Client: A phenylalanine sits on a helix of my target, a bacterial tetratricopeptide repeat protein, beside an extended stretch near the chain's end. I have a nanobody for that site, with both chains numbered sequentially.

Target: MSTETHTNASEEPVQASVSLGVADLLKEGDGLAREKKWSEALERYRAAVAFEPANAHIHFLIGSCHFKLNEGPQAREALFRAVSLDPANEKIRTWIYRITGMYPGGQVPEA

Starting nanobody: DVQLQASGGGSVQAGGSLRLSCVASQNIFDTYYMGWYRQVPGSQRERVALIIKRLAGYAGSVEGRFTISRDNAKNSIYLQMNNLKPEDSAVYYCRAERRGSYWGQGTQVTVSS

Predicted starting complex, target first:
């Protein structure tokens, strides 16, 4: 059984790890997304990704929100960012194809 | 407002290669989503390849055969097309997308059996 230290300081400044703040933001965002409140969910996911900019799952959630909001370019950017961070994730690749009609091809060579 | 000039089309036997170029009148890479599209007569333009920031995306029909690249200093993108097939024959267009779309003039690619 893993031991997790969980600080919920109602009377002192929270010295929470970035992971604890991210977890709360993701939980709230997921709840909003279940209610189809995509803009509000996106606000939570964007706050979360600021703490963990290399977290592929958060970029995937952001892309999904943009897709539901009919914001194609922003959805493509977030989803392709997610796949670059987690290239083996078939769910992300499937979503990119479903949304864009495209398969990810890795980083663009620069001349 | 950006102007795009596509070039590099031509005729080639199946299995051959071509390289398309698209030059923009100004810096495109911080501002625009760039890509290559193609069209055969009687059909809608189809997306072939995209640059999304530093990442490439490809249509399934060209994956593994085509490579999109860029040269920031020349405000250019390229499409290296290998192992060409007759179904790749089309007019190819480059596109710059921001809030709207800017299209280059097309360049014809013809692949013979």
């Amino acid at each position: 059984m893993s031991t997790e230290t969980h600080t919920n300081a109602s009377e002192e400044p929270v010295q929470a790890s970035v992971s604890l703040g991210v977890a709360d933001l993701l939980k709230e965002g997921d709840g909003l997304a279940r209610e189809k409140k995509w803009s509000e969910a996106l606000e939570r996911y964007r706050a979360a990704v600021a703490f963990e900019p290399a977290n592929a799952h958060i970029h995937f959630l952001i892309g999904s929100c943009h897709f539901k909001l009919n914001e194609g370019p922003q959805a493509r950017e977030a989803l392709f960012r997610a796949v670059s961070l987690d290239p083996a994730n078939e769910k992300i690749r499937t979503w990119i194809y479903r949304i864009t009609g495209m398969y990810p091809g890795g980083q663009v060579p620069e001349a | 407002d950006v102007q795009l000039q596509a070039s590099g089309g031509g005729s080639v036997q199946a299995g051959g290669s071509l390289r398309l170029s698209c030059v923009a009148s100004q810096n495109i890479f911080d501002t625009y989503y760039m890509g290559w599209y193609r069209q055969v007569p009687g059909s809608q333009r189809e997306r072939v390849a995209l640059i999304i920031k530093r990442l490439a995306g490809y249509a399934g029909s060209v994956e593994g055969r085509f490579t999109i690249s860029r040269d920031n200093a020349k405000n250019s993108i390229y499409l290296q097309m290998n192992n060409l097939k007759p179904e790749d024959s089309a007019v190819y267009y480059c596109r710059a997308e921001r809030r709207g779309s800017y299209w280059g003039q097309g360049t014809q690619v013809t692949v013979s059996s």

Consultant: That is target F80, and the nanobody approaches it mainly through its CDR2 loop. All structures and binding outcomes here are computed predictions, not measurements. Each round mutates the reference, meaning the best design so far.

Client: Binder I52, in CDR2, rests against target R76, E77 and F80. Does I52F give the target a stronger partner?

Consultant: No, a weaker one is predicted. The variant has no reliable placement, perhaps because a rigid ring fits poorly against the helix.

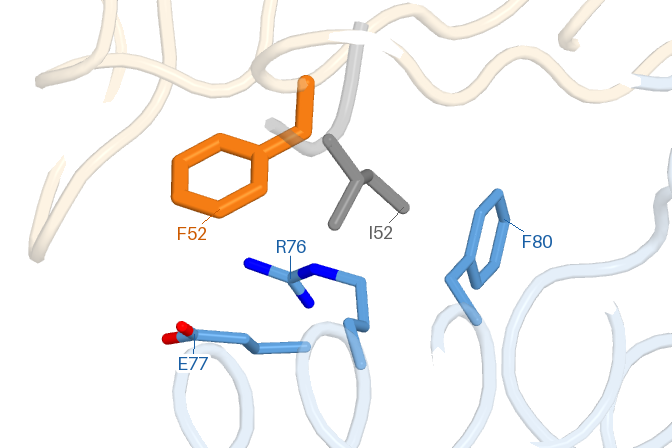
I52F beside target R76, E77 and F80, with the old side chain gray, the new orange and target residues blue. Here and below, any dashes link polar atoms that lie close in one sampled model; the description keeps to bonds found in a majority of the models.

Client: In CDR2, R54 forms a salt bridge with target E110 and a backbone bond with V108. Y58 bonds to Y103's backbone and touches G105, while A59 grazes G101 to Y103. Is R54H+Y58V+A59D likely to hurt?

Consultant: Yes, it likely hurts. The binding geometry is uncertain, and no single mutation can be blamed.

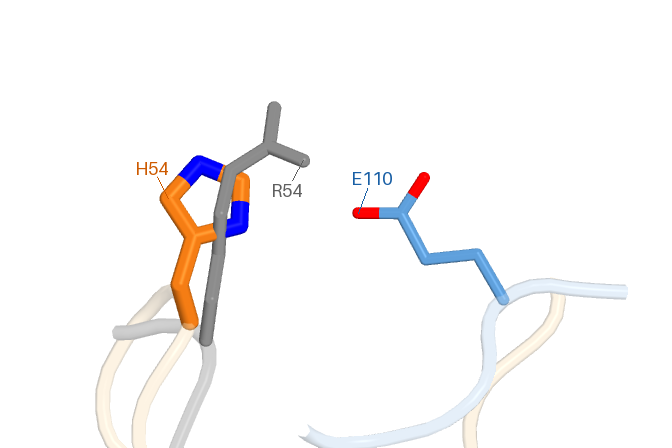
R54H near target E110, with the variant overlaid on the earlier pose.

Client: Binder L55, also in CDR2, contacts target F80, S84 and Q107. Is L55Q harmful or helpful?

Consultant: Harmful, the predictions say. No dependable complex emerges; with these neighbors, a polar amide may not make up for leucine's greasy contact.

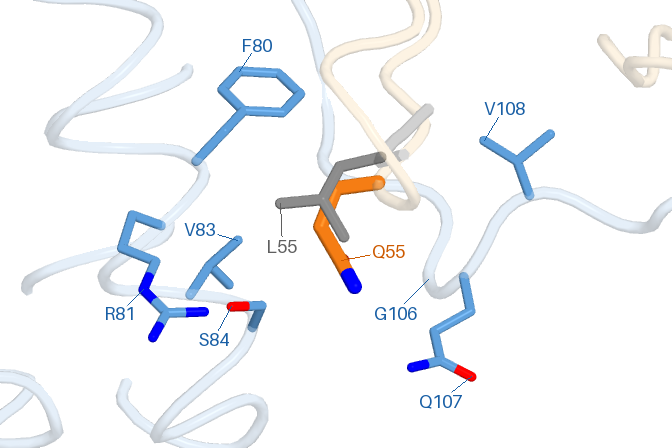
L55Q among target F80, S84 and Q107.

Client: Binder I51 touches target V108, and I52 and L55 flank F80. Does I51M+I52F+L55Y make a stronger partner?

Consultant: No, a weaker one is expected, again without a trustworthy pose. Added bulk may crowd the loop, but the individual effects are unknown.

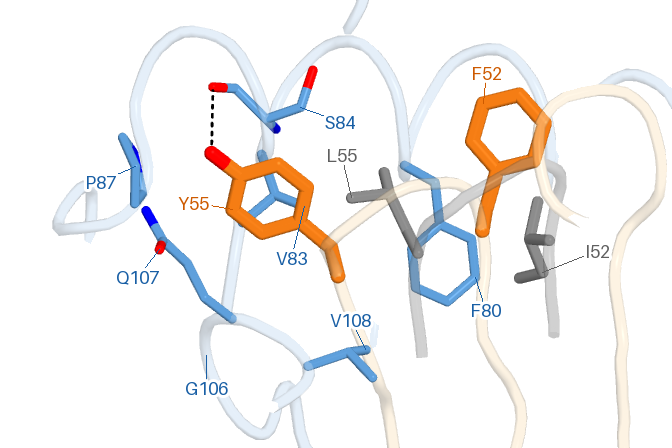
L55Y and I52F near target F80, S84 and Q107.

Client: Binder G57 only brushes target F80 and M102 to G105, while R54 pairs with E110 and L55 meets F80. Is R54H+L55Q+G57L likely to hurt?

Consultant: No, it should help greatly, and it becomes the reference. L57 nestles against target F80, T100, M102 and P104. Q55 touches F80 and hydrogen-bonds to Q107 and G105's backbone. H54 keeps the V108 backbone bond and leans on E110 without the salt bridge.

Elsewhere, binder Y33 lets go of target P73 and E77, and binder R47 no longer sits near the like-charged R76. Leucine plausibly fills a hydrophobic space that glycine leaves empty, though the gain belongs to the combination.

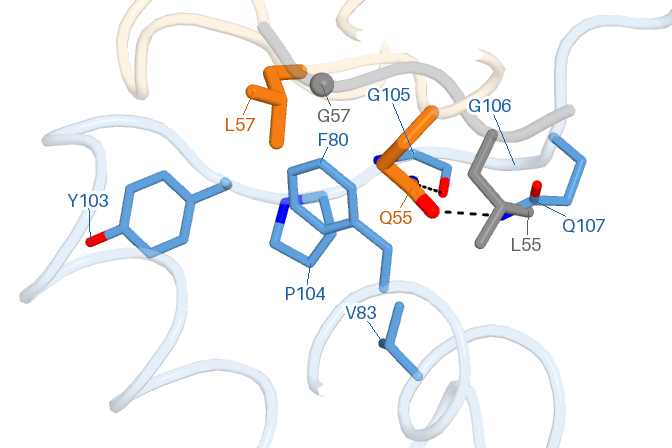
L55Q and G57L around target F80, P104, G105 and Q107.

Client: Binder A56 touches target G105 and makes backbone bonds with G105 and G106. Is A56I harmful or helpful?

Consultant: Helpful, by prediction, so it joins the reference. I56 keeps those bonds and spreads its contact across G105 to V108. Branched side chains favor extended backbones, which may suit this pairing.

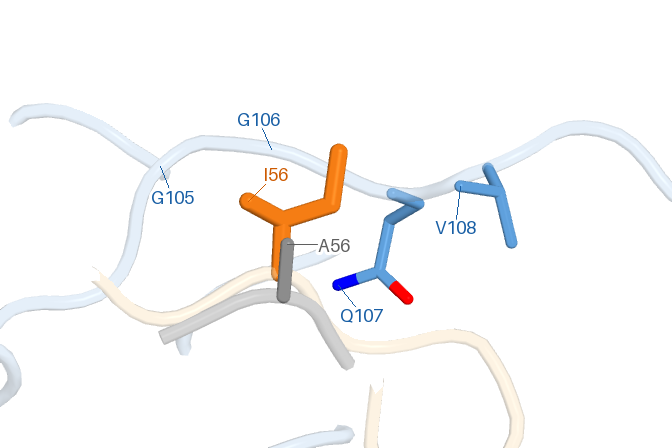
A56I along target G105 to V108.

Client: Binder I52 and Q55 now touch target F80, and Q55 bonds to Q107 and G106's backbone. Y58 still pairs with Y103. Does I52L+Q55N+Y58F make a stronger partner?

Consultant: No, a far weaker one is predicted, with no settled pose. Asparagine may be too short for glutamine's bonds, but the other mutations could also be responsible.

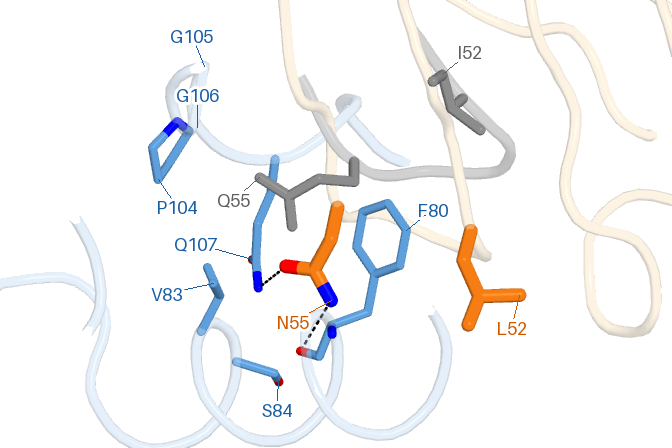
Q55N and I52L near target F80, G106 and Q107.

Client: Is Q55L alone likely to hurt, given Q55's contacts with target F80, G106 and Q107?

Consultant: Yes, it likely hurts badly. L55 only skims the target. Binder Y32 and Y33 gain contacts, but L57 leaves F80 and P104, binder E63 loses its salt bridge to R93, and R47 nears R76 again.

The starting design prefers leucine here, so context matters. Glutamine's hydrogen bonds seem to pay off only in the remodeled loop.

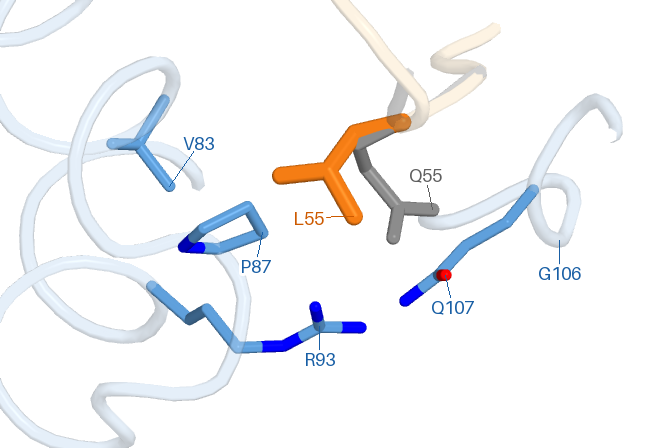
Q55L near target V83, G106 and Q107, with the old binder overlaid on the new pose.

Client: Binder Y58 pairs with target Y103's backbone and lies against G105. Is Y58I harmful or helpful?

Consultant: Neither, as modeled, so Y58 stays. I58 keeps the backbone bond and touches Y103 instead of G105, while L57 loses P104. The aromatic ring appears dispensable.

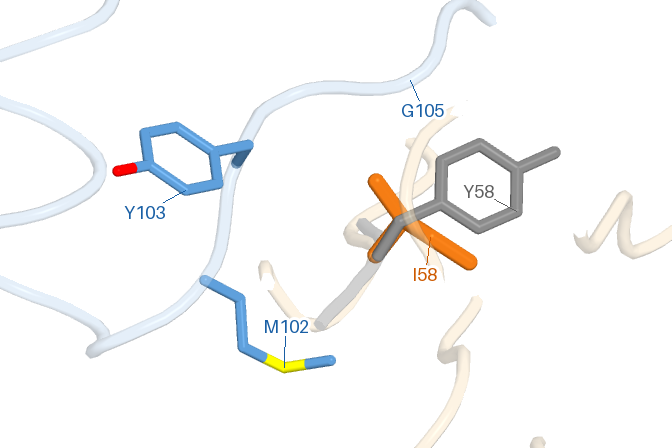
Y58I beside target M102, Y103 and G105.

Client: In this reference, binder I52 touches just F80 on the target. Does I52F make a stronger partner here?

Consultant: No, a much weaker one is expected. F52 reaches E77 as well as F80, and binder D71 and E97 gain contacts. However, H54 loses E110, Q55 its bond to Q107, and I56 its side contact with G106. The ring probably displaces the loop.

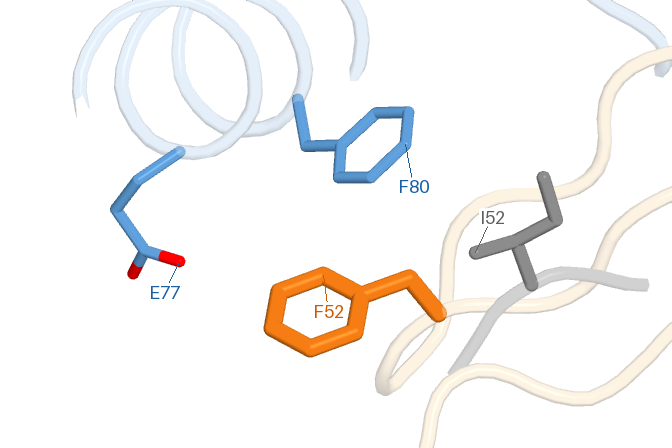
I52F against target E77 and F80.

Client: Binder H54 touches target V108 and E110, and bonds to V108's backbone. Is H54W likely to hurt?

Consultant: No, it should help, and it enters the reference. W54 keeps the backbone bond, contacts E77, F80, R81, Q107 and E110, and hydrogen-bonds to S84. Its broad indole seems to bridge the helix and the target's tail.

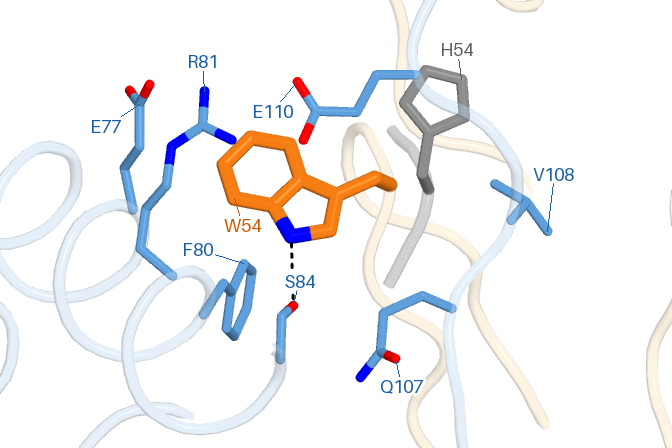
H54W among target E77, F80, R81, S84, Q107, V108 and E110.

Client: Binder I52 still sits against target F80. Is I52Y harmful or helpful?

Consultant: Harmful, in the modeling. Y52 retains F80, but W54 loses its bond to S84, and binder R70 its bond to P109's backbone. As with phenylalanine, a ring here seems to unsettle other contacts.

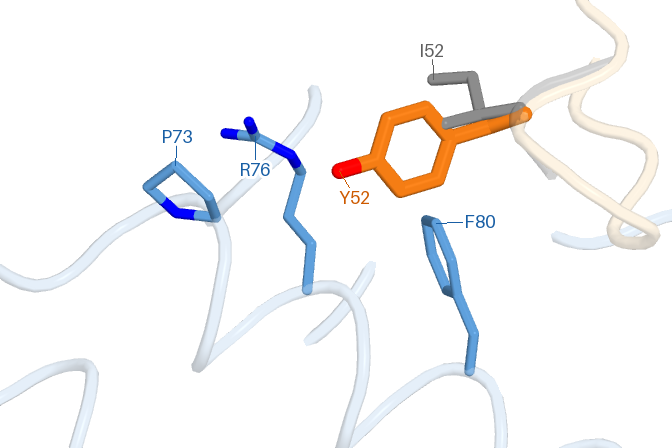
I52Y near target P73, R76 and F80.

Client: Binder D30, in CDR1, hardly reaches target A111. Does D30K make a stronger partner?

Consultant: No, an equivalent one is predicted, so D30 stays. K30 touches A111, but charge at this outer edge seems to matter little.

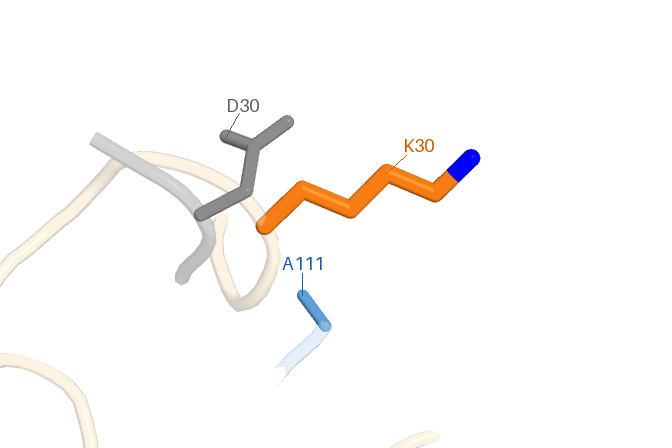
D30K beside target A111.

Client: Binder I51 leans on target V108. Is I51F likely to hurt?

Consultant: Yes, it likely hurts. F51 still meets V108, but W54 loses F80, R81 and its S84 bond. The extra bulk may shift tryptophan from its seat.

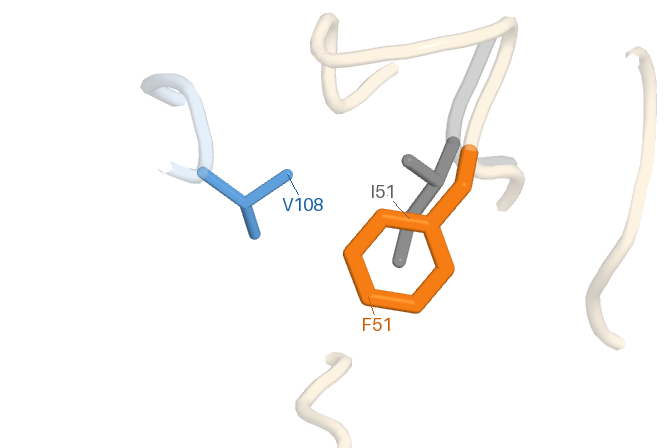
I51F against target V108.

Client: Binder I52 meets target F80, I56 follows G105 to V108, and Y58 pairs with Y103. Is I52N+I56F+Y58E harmful or helpful?

Consultant: Very harmful, by prediction, with no credible docking. Lost hydrophobic contact, extra bulk or the new charge could each contribute.

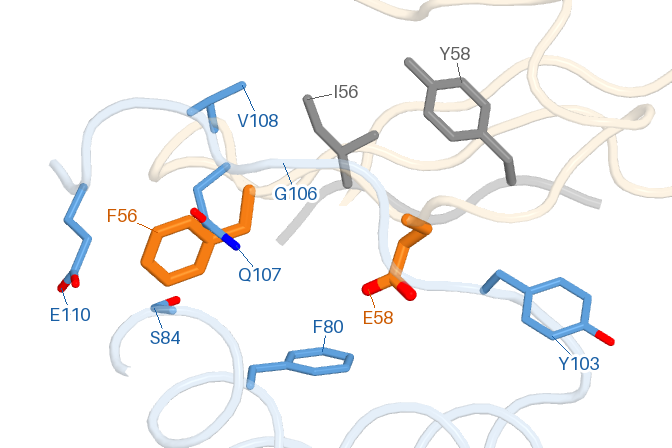
I56F and Y58E near target Y103, G106 and V108, with the variant overlaid on the earlier pose.

Client: Does Y58D alone make a stronger partner, given Y58's hold on target Y103 and G105?

Consultant: No, a far weaker one is expected, and its placement is unresolved. Since isoleucine is tolerated, the likely trouble is a short, charged side chain that favors water and suits strand pairing poorly.

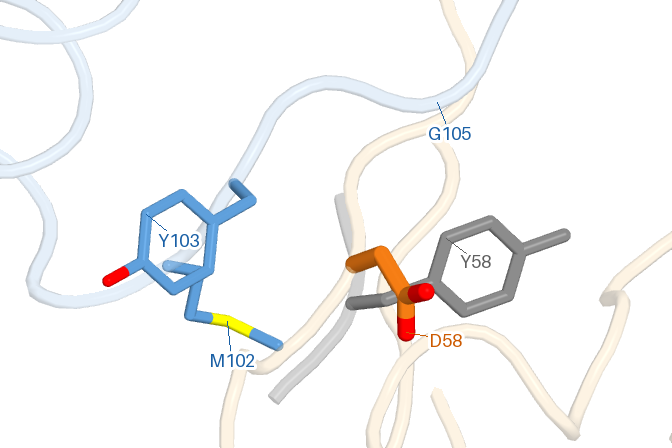
Y58D near target M102, Y103 and G105, with the variant overlaid on the earlier pose.

Client: Which design is best overall?

Consultant: The one carrying R54W+L55Q+A56I+G57L. It is predicted to bind far better than the start, with a confidently modeled interface.

Final nanobody: DVQLQASGGGSVQAGGSLRLSCVASQNIFDTYYMGWYRQVPGSQRERVALIIKWQILYAGSVEGRFTISRDNAKNSIYLQMNNLKPEDSAVYYCRAERRGSYWGQGTQVTVSS

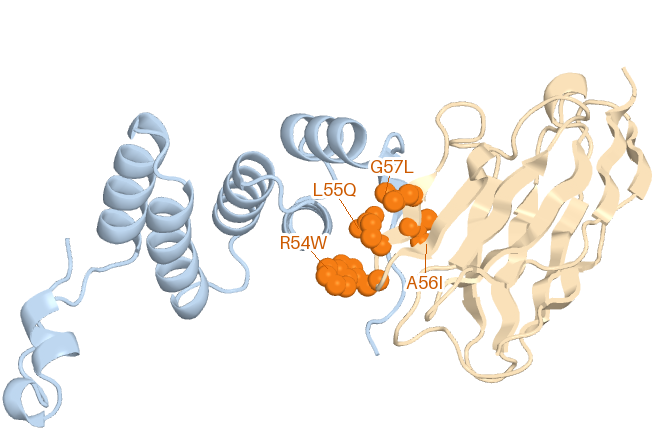
The final complex, with the target pale blue, the binder pale orange and the changed side chains as orange spheres.

Client: What does this target want from a binder?

Consultant: The predictions favor a CDR2 that surrounds target F80 while pairing its backbone with Y103, G105, G106 and V108. That means tryptophan at binder position 54 to reach the helix, and branched isoleucine at 56 along the strand. Glutamine at 55 supplies hydrogen bonds, but is favored only in the remodeled loop, where leucine at 57 lies against F80 and M102. Position 58 accepts tyrosine or isoleucine.

Around that core, binder K53 and E63 form salt bridges with target E77 and R93, while framework R47 and R70 bond to the target's backbone, though none is varied here. The predictions favor keeping isoleucine at 51 and 52, avoiding aromatic rings at both, and keeping aspartate away from 58.